# Edits to a nanobody against a bacterial response regulatory domain-containing protein

Target sequence: MKASKNILIVDDDVDFVEATKLVLEKSGYHVETCMSAQACLEKMKAKVPDLIIMDVMMETDHSGFDLCREIRRNQDTKEIPILMLTAVDEKYRMNFGTAAGDESWLPVDCYIDKPVEAKVLLERINKLLG

Starting nanobody, numbered sequentially like the target: QVQLVESGGGSVQAGGSLRLSCAASGTTSSLNVAGWFRQAPGKEREGVAALNIGFGATYYADSVKGRFTVSLDNAKNTVYLQMNSLKPEDTALYYCAASDLVGPGPFAPSTYEYWGQGTQVTVSA

The two are predicted to dock like this:
């Protein structure tokens, strides 16, 4: 029996967020959204999600990598699967080691390049939620 | 779903070079990471080099830094390991590995879902 899973989308692109929310809700997920790192942290205090979809760059805050590291530092949230969304141009312009904070491994569980197809996104979410 | 086939192994004298290839087929667009491992007789399999496919970051074991280079040809779905300044200690069966997920680290075997059959590299003194 499939339990209802709660997904948190962290992305400041309103159109992407709304389209993605509809796709996930049609597949049976409960979805919440936030547009900034601070809003994300506040929502997680109230309700810990089962998975986070995280945009690499948010216009109003530090990079999504910084938020992912903060999530990994908190005992209550450090094990939550994080799926990161990337833009090809941002990926190539950003020094990967510098963006990740050092030469260490990534603070996320998987990533997908934008634009993302709904089928690919759902397959990765299913794999992460196991 | 993903099959990995290594090639390019062989025998070479110390100081020589070899380039290993790992051709991936199947649903390869989902891969996040690829890596190279090696295993000498009687020893544990160890990570040698790894590549984050989407971001292009590369990782190397200390024993091979400066001598080995990992790279990717997206058009051919092929990962390469260029091995220069080879030493007898590099003699091993070399495995290509890949995964849809990032996993715990570049040199942890548990990171990788898919494995090739291996290609032998022998370096004589």
């Amino acid at each position: 029996m499939k339990a209802s899973k709660n997904i948190l989308i962290v992305d400041d692109d309103v159109d992407f967020v709304e389209a993605t929310k509809l796709v996930l809700e049609k597949s049976g997920y409960h979805v919440e959204t936030c547009m900034s790192a601070q809003a994300c942290l506040e929502k997680m205090k109230a309700k810990v999600p089962d998975l986070i979809i995280m945009d690499v760059m948010m216009e109003t805050d530090h990079s999504g990598f910084d938020l992912c590291r903060e999530i990994r530092r908190n005992q209550d949230t450090k094990e939550i699967p994080i799926l990161m969304l990337t833009a090809v141009d941002e990926k190539y312009r950003m020094n990967f080691g510098t963006a990740a904070g050092d030469e260490s491994w990534l603070p996320v569980d998987c990533y997908i390049d934008k634009p993302v197809e709904a089928k690919v996104l759902l397959e990765r979410i299913n794999k992460l939620l196991g | 779903q993903v099959q990995l086939v290594e090639s390019g192994g062989g025998s070479v004298q110390a100081g020589g070079s070899l380039r290993l290839s790992c051709a991936a087929s199947g649903t390869t667009s989902s891969l996040n990471v690829a890596g190279w491992f090696r295993q000498a007789p009687g020893k544990e399999r160890e990570g040698v080099a790894a590549l984050n496919i989407g971001f292009g970051a590369t990782y190397y074991a200390d024993s091979v830094k400066g001598r080995f280079t990992v790279s990717l040809d997206n058009a051919k779905n092929t990962v390469y390991l260029q091995m220069n300044s080879l030493k007898p200690e590099d003699t091993a069966l070399y495995y290509c590995a890949a995964s849809d997920l990032v996993g715990p680290g570049p040199f942890a075997p548990s990171t990788y879902e898919y494995w090739g059959q291996g290609t032998q590299v022998t370096v004589s003194a």

All structures and binding changes described here are computational predictions, with no measurement to confirm them.

## F to H at position 55, G to W at position 105

After these edits, the binder is predicted to bind more loosely than the starting design, which remains the incumbent. Binder F55, in CDR2, rests against target F65, T86, K91, L106 and Y111, a largely nonpolar patch that may suit histidine poorly. Binder G105, in CDR3, only grazes target W105. The mutant cannot be placed reliably, and either edit could be responsible.

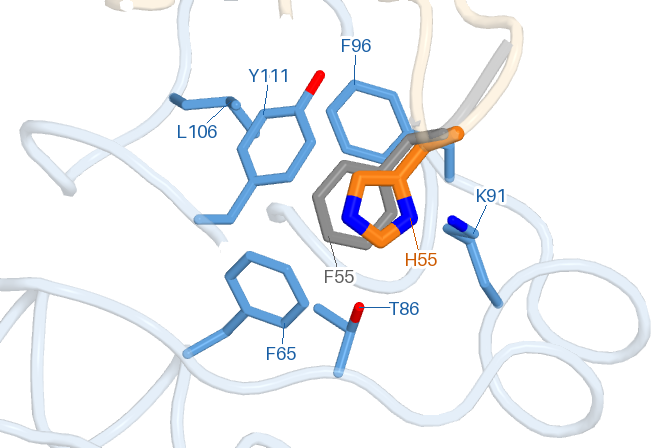
F to H at position 55, overlaid on the earlier pose near target F65, L106 and Y111, with the old side chain gray, the new one orange and target residues blue. Only one of the repeated predictions is pictured each time, with dashes for its possible hydrogen bonds; a bond that most other predictions lack is treated as absent in the text.

## F to W at position 55, P to A at position 104

This pair is predicted to leave affinity about unchanged, and the incumbent stays. Tryptophan keeps an aromatic ring at binder position 55, while alanine replaces a CDR3 proline that only brushes target W105. The mutant's pose is uncertain, so it is unclear whether the larger ring fits.

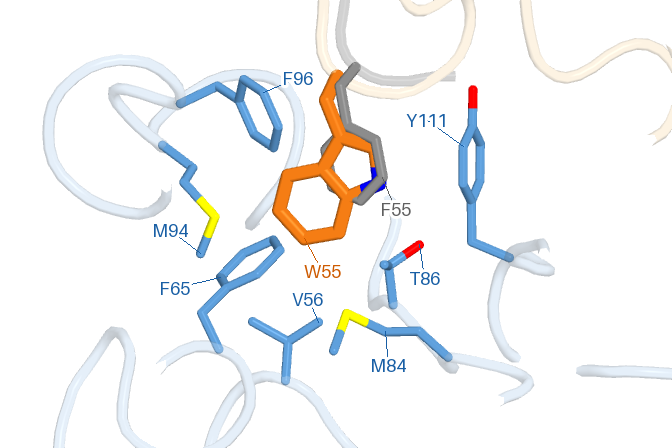
F to W at position 55, with target F65, M84, F96 and Y111.

## L to Y at position 101, V to P at position 102

The mutant shows reduced predicted binding and is set aside. In CDR3, binder L101 lies against target C110 and K127, while V102 forms backbone hydrogen bonds with target W105 and D109. Proline has no amide hydrogen to donate and could disturb this pairing, but no dependable pose emerges and tyrosine may also contribute.

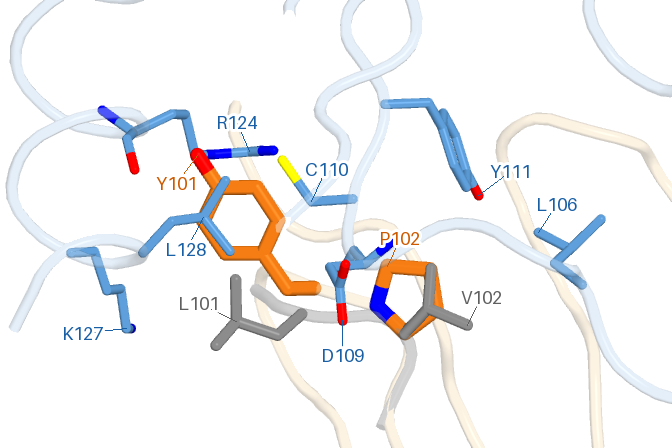
L to Y at position 101 and V to P at position 102, overlaid on the earlier pose near target D109, C110 and K127.

## F to V at position 55, P to G at position 106

This mutant is expected to lose affinity, so the incumbent holds. Valine is hydrophobic but probably too short to span the patch that binder F55 covers. Glycine removes the CDR3 proline ring lying against target W105 and may loosen the loop. Without a settled pose, both explanations are tentative.

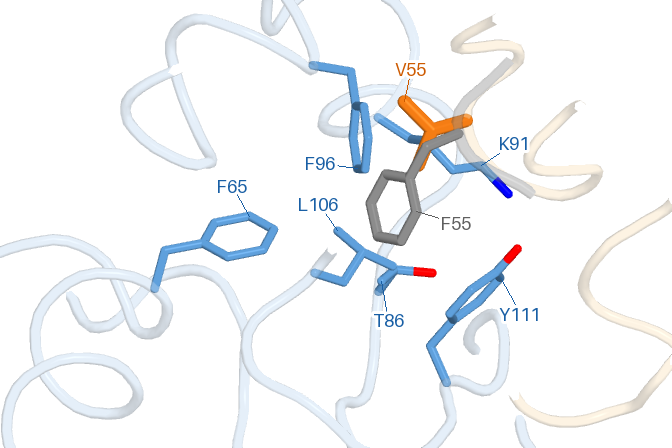
F to V at position 55, overlaid on the earlier pose near target F65, L106 and Y111.

## A to L at position 108

After this edit, the binder is predicted to bind as before, and alanine is kept. Binder A108, in CDR3, has no lasting contact with the target, so a larger side chain may have nothing to reach. The mutant's own placement is uncertain.

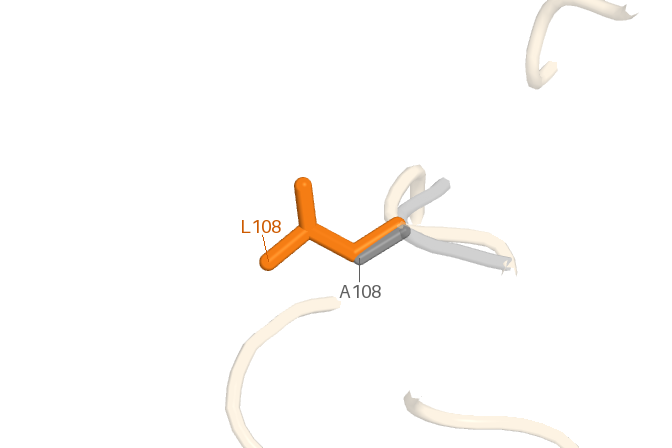
A to L at position 108, with no target residue close enough to draw.

## F to N at position 55

This edit lowers predicted affinity and is dropped. The model gives no reliable pose, but the edit stands alone, so the loss belongs to binder position 55. A small polar amide is presumably a poor substitute for a ring lying among target F65, L106 and Y111.

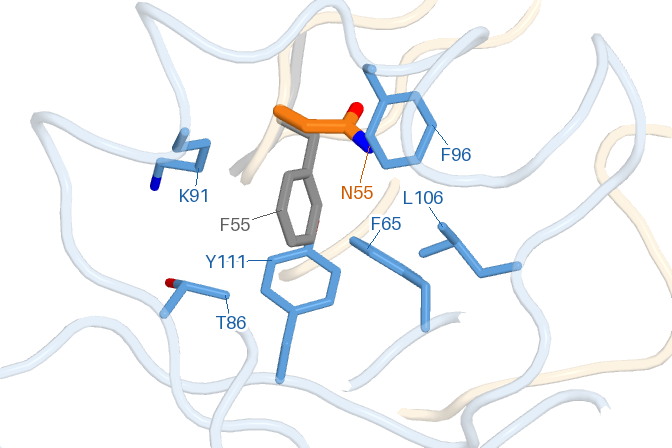
F to N at position 55, overlaid on the earlier pose near target F65, L106 and Y111.

## N to Q at position 32, S to R at position 110

The mutant shows greatly improved predicted binding and becomes the incumbent. In CDR1, binder Q32 does what N32 did: it sits against target C110 and Y111 and hydrogen-bonds to Y111 through both backbone and side chain. Binder position 110, in CDR3, makes no persistent contact as serine or arginine. The contacts do not explain the gain, and neither edit can be credited alone.

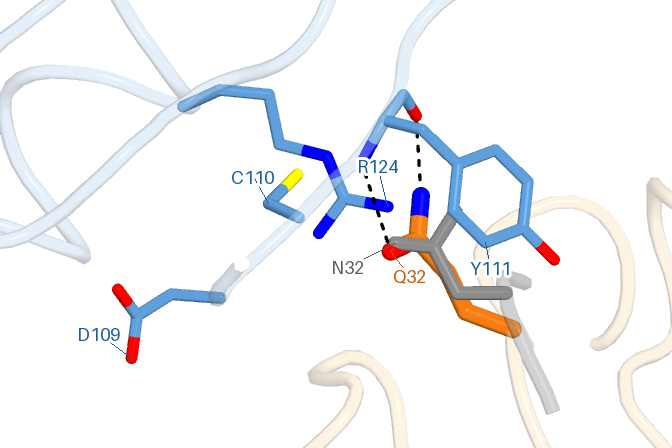
N to Q at position 32, with target D109, C110, Y111 and R124.

## F to W at position 55

On the new incumbent, this edit is expected to cost a great deal of affinity and is rejected. Binder F55 here contacts target T86, K91, F96, L106 and Y111, whereas the tryptophan mutant has no trustworthy pose. The same edit looked neutral earlier, alongside alanine at position 104 in the starting design, so tolerance for the larger ring may depend on the rest of the binder.

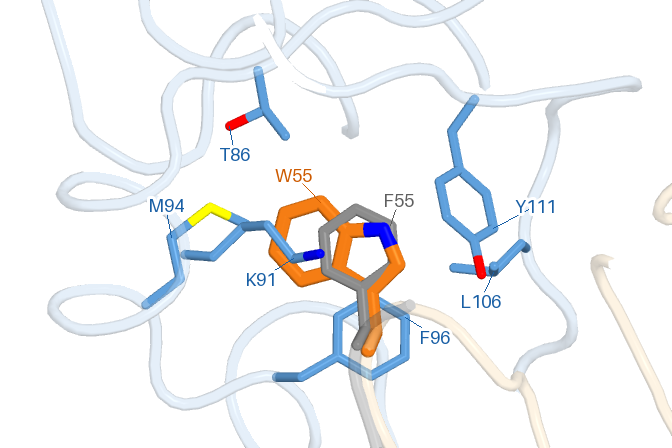
F to W at position 55, with target K91, F96, L106 and Y111.

## N to I at position 52

After this edit, the binder is predicted to bind more tightly, and the mutant becomes the incumbent. Binder N52, in CDR2, touches and hydrogen-bonds to target Y111. Isoleucine gives up that bond but nestles against target W105, L106 and Y111, suggesting that nonpolar contact is worth more here. Binder Q32 also gains contact with target R124, and binder F55 with target M84.

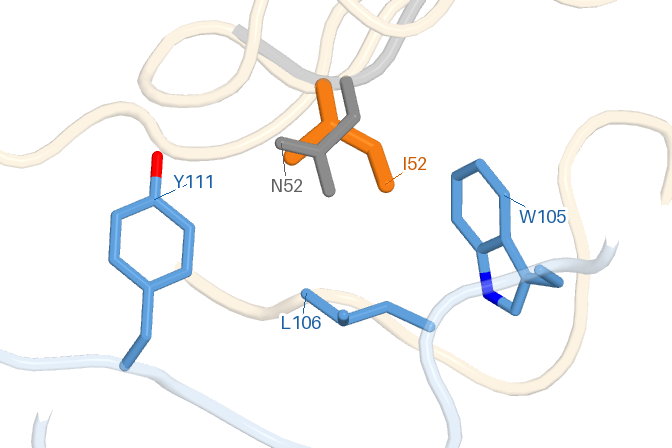
N to I at position 52, with target W105, L106 and Y111.

## Y to L at position 59, V to F at position 102

Together these edits lower predicted affinity, and neither is kept. Binder Y59, in CDR2, lies along target E103, S104 and W105 and hydrogen-bonds to the S104 backbone; leucine retains only the W105 contact. Binder F102 preserves valine's contacts and adds target C110. The loss at position 59 is a plausible cause, though the bulkier F102 may share responsibility.

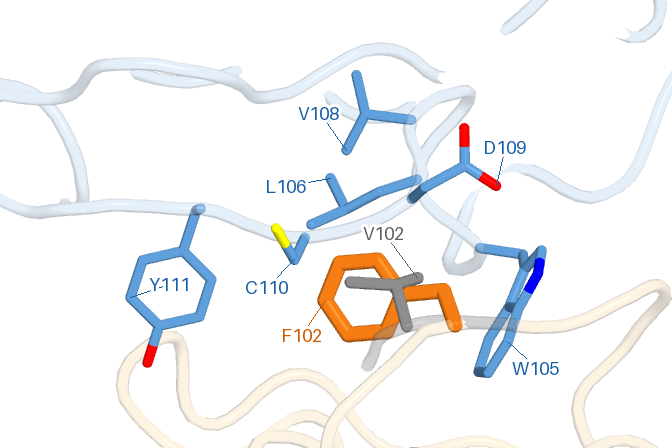
V to F at position 102, with target W105, L106, V108, D109, C110 and Y111.

## G to S at position 56, Y to W at position 59

The mutant shows essentially unchanged predicted binding, and the incumbent stays. In CDR2, binder S56 just reaches target Y92, where glycine had no stable contact. Binder W59 keeps target S104 and W105, hydrogen-bonds to S104, and trades E103 for F96. Binder L101 loses target L128 and binder V102 loses target Y111, so gains and losses may cancel.

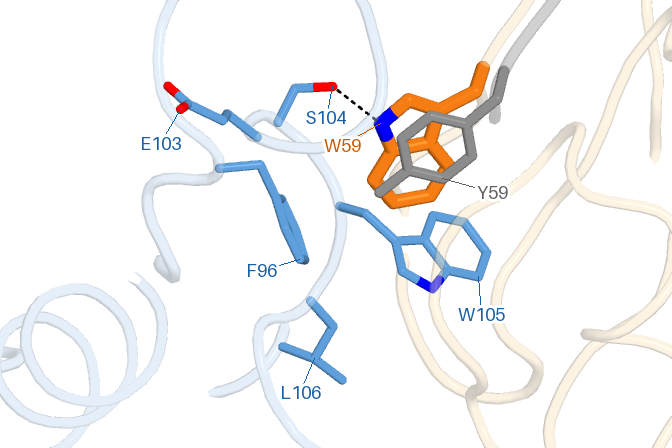
Y to W at position 59, with target F96, E103, S104 and W105.

## L to N at position 101, G to E at position 105

This mutant is expected to lose affinity and is discarded. Binder L101 leans on target K127 and L128, whereas asparagine only skims these and target D109 and C110. Binder E105 brushes target W105, as glycine did, and binder V102 loses target V108. Reduced nonpolar contact is a reasonable explanation, although the glutamate's effect is not separated.

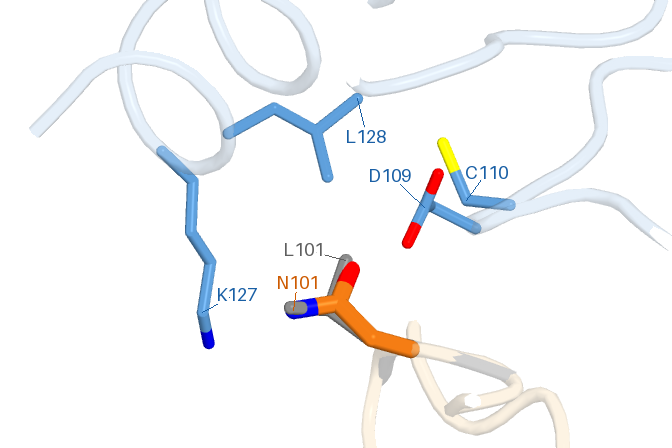
L to N at position 101, with target D109, C110, K127 and L128.

## Q to W at position 32, T to Q at position 111

After these edits, the binder is predicted to bind far more loosely, and the incumbent stands. Binder Q32 fits against target C110, Y111 and R124 and hydrogen-bonds to the Y111 backbone, a role that a bulky indole may be unable to fill. Binder T111, in CDR3, has only marginal contact with target W105. No clear pose is available to apportion the loss.

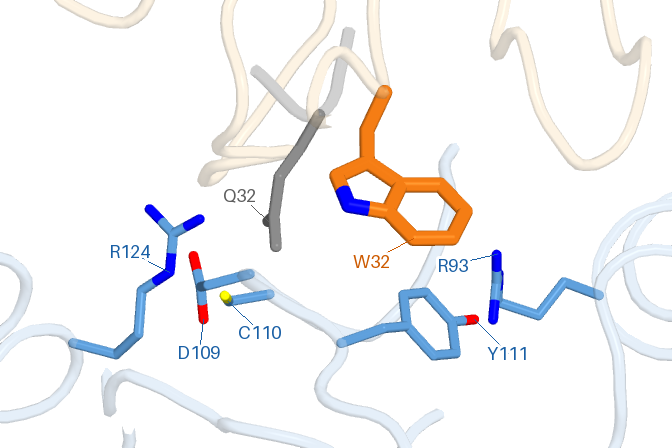
Q to W at position 32, with target C110, Y111 and R124.

## V to E at position 102, P to R at position 106

This pair sharply lowers predicted affinity and is not retained. Binder V102 is surrounded by target W105, L106, V108, D109 and Y111, so glutamate would put a negative charge among nonpolar groups and beside an aspartate. Arginine also replaces the binder proline touching target W105. The mutant's position is unresolved, leaving either edit as a possible cause.

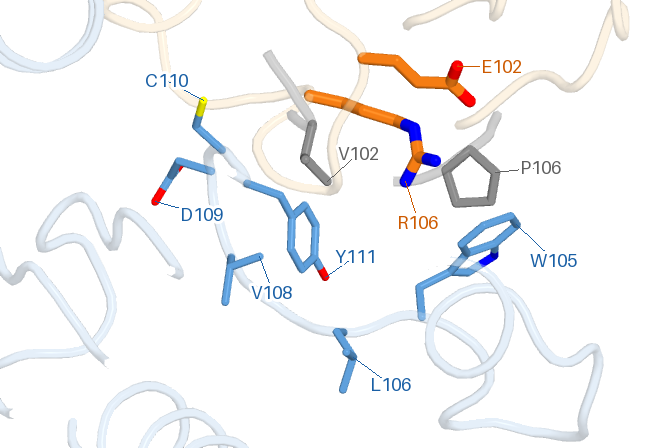
V to E at position 102 and P to R at position 106, with target W105, L106, V108 and D109.

## P to W at position 106

The mutant shows reduced predicted binding, so proline stays. Binder W106 touches target W105 just as proline does and finds no new partner, while binder V102 loses target V108. The large ring may shift CDR3 enough to disturb its fit elsewhere.

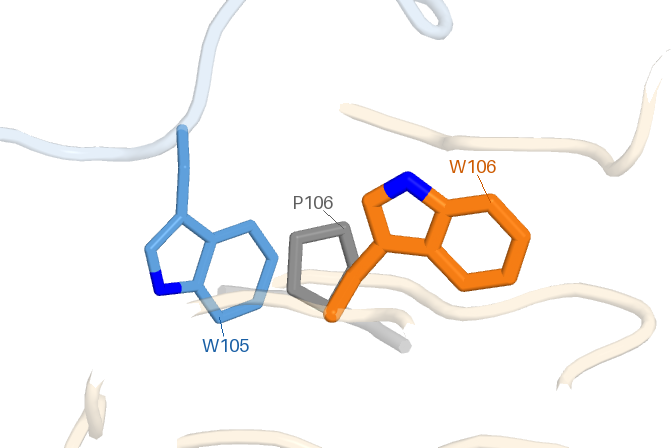
P to W at position 106, with target W105.

## G to R at position 56, P to E at position 106

This mutant is expected to gain affinity and becomes the incumbent. Binder R56, like glycine, has no consistent target contact, and binder E106 keeps proline's contact with target W105. Binder A50 now also meets that tryptophan. A subtle adjustment around target W105 may help, but the contacts assign the gain to neither edit.

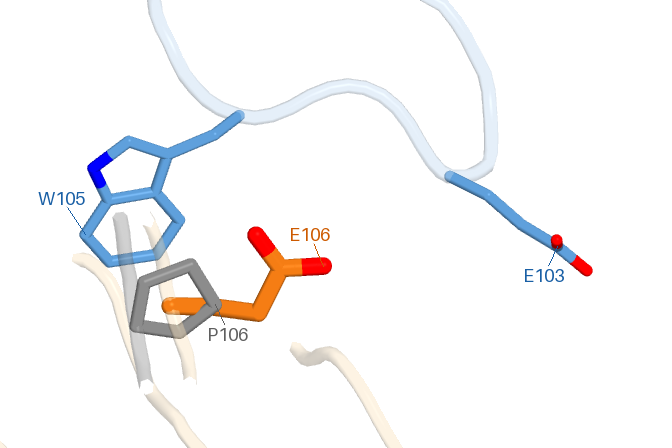
P to E at position 106, with target E103 and W105.

## Q to L at position 32, G to H at position 105

After these edits, the binder is predicted to bind much more loosely, and both are dropped. Binder L32 still touches target C110 and Y111 but loses R124 and glutamine's side-chain hydrogen bond to the Y111 backbone. Binder H105, like glycine, only grazes target W105. Binder V102 loses its hydrogen bond to target W105 and its contact with C110, though binder D100 gains packing against target K127. The missing amide plausibly matters, but histidine's part is not isolated.

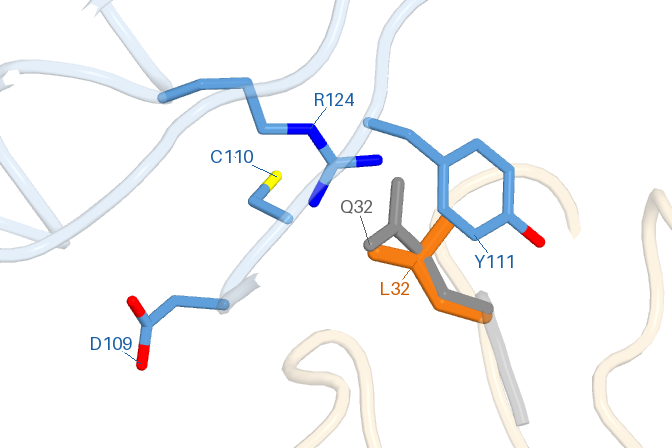
Q to L at position 32, with target C110, Y111 and R124.

## V to W at position 102

This edit greatly lowers predicted affinity, and the incumbent remains. Binder W102 keeps valine's packing partners and backbone pairing with target D109, and its hydrogen bond to target W105 gives way to one with the V108 backbone. Binder Y59, D100 and L101 gain interactions with target L106, R124 and C110, respectively. In CDR1, however, Q32 loses target R124 and its backbone hydrogen bond to Y111, and V33 loses target W105. The ring may displace CDR1, at a cost the new contacts do not repay.

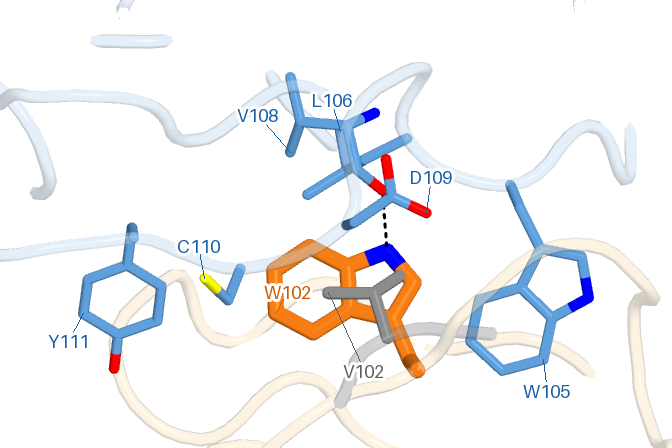
V to W at position 102, with target W105, V108, D109 and Y111.

## What the predictions favor for this target

The best design carries Q32, I52, R56, E106 and R110. It has a confidently modelled interface and is predicted to bind far better than the starting design.

Final sequence: QVQLVESGGGSVQAGGSLRLSCAASGTTSSLQVAGWFRQAPGKEREGVAALIIGFRATYYADSVKGRFTVSLDNAKNTVYLQMNSLKPEDTALYYCAASDLVGPGEFAPRTYEYWGQGTQVTVSA

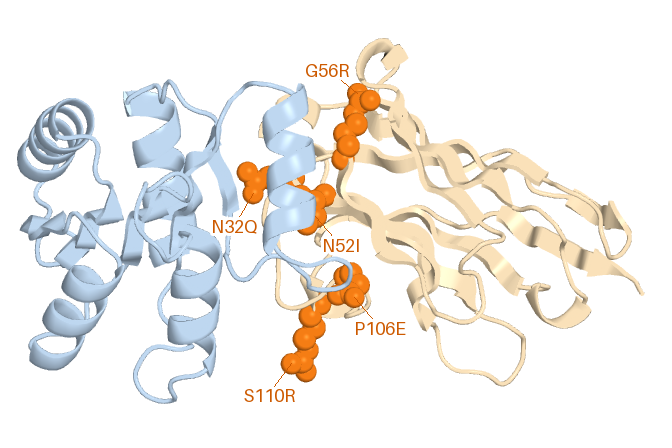
The whole final complex, with the target pale blue, the binder pale orange and the side chains that differ from the start as orange spheres.

The predictions favor a binder that closely covers target W105, L106 and Y111. Binder position 52 prefers nonpolar isoleucine to asparagine, and position 55 is best served by phenylalanine, which also reaches target M84, T86 and F96. Position 102 suits a compact valine whose backbone pairs with target D109. Around this core, the models favor an amide at binder position 32 to bond with the Y111 backbone, a hydrogen-bonding aromatic at 59 beside target S104, and leucine at 101 against target K127 and L128, though these preferences rest on paired edits.

Salt bridges from binder D100 and E113 to target K127, and from binder K65 to target E103, complete the modelled interface, but none is tested by an edit. Binder R56, E106 and R110 accompany predicted gains without individual evidence of benefit.

The clearest things to avoid are asparagine at binder position 55 and, in the improved designs, tryptophan at 55, 102 or 106. Proline or glutamate at 102 and replacements for glycine at 105 also warrant caution, since they appear only in paired edits with weaker predicted binding.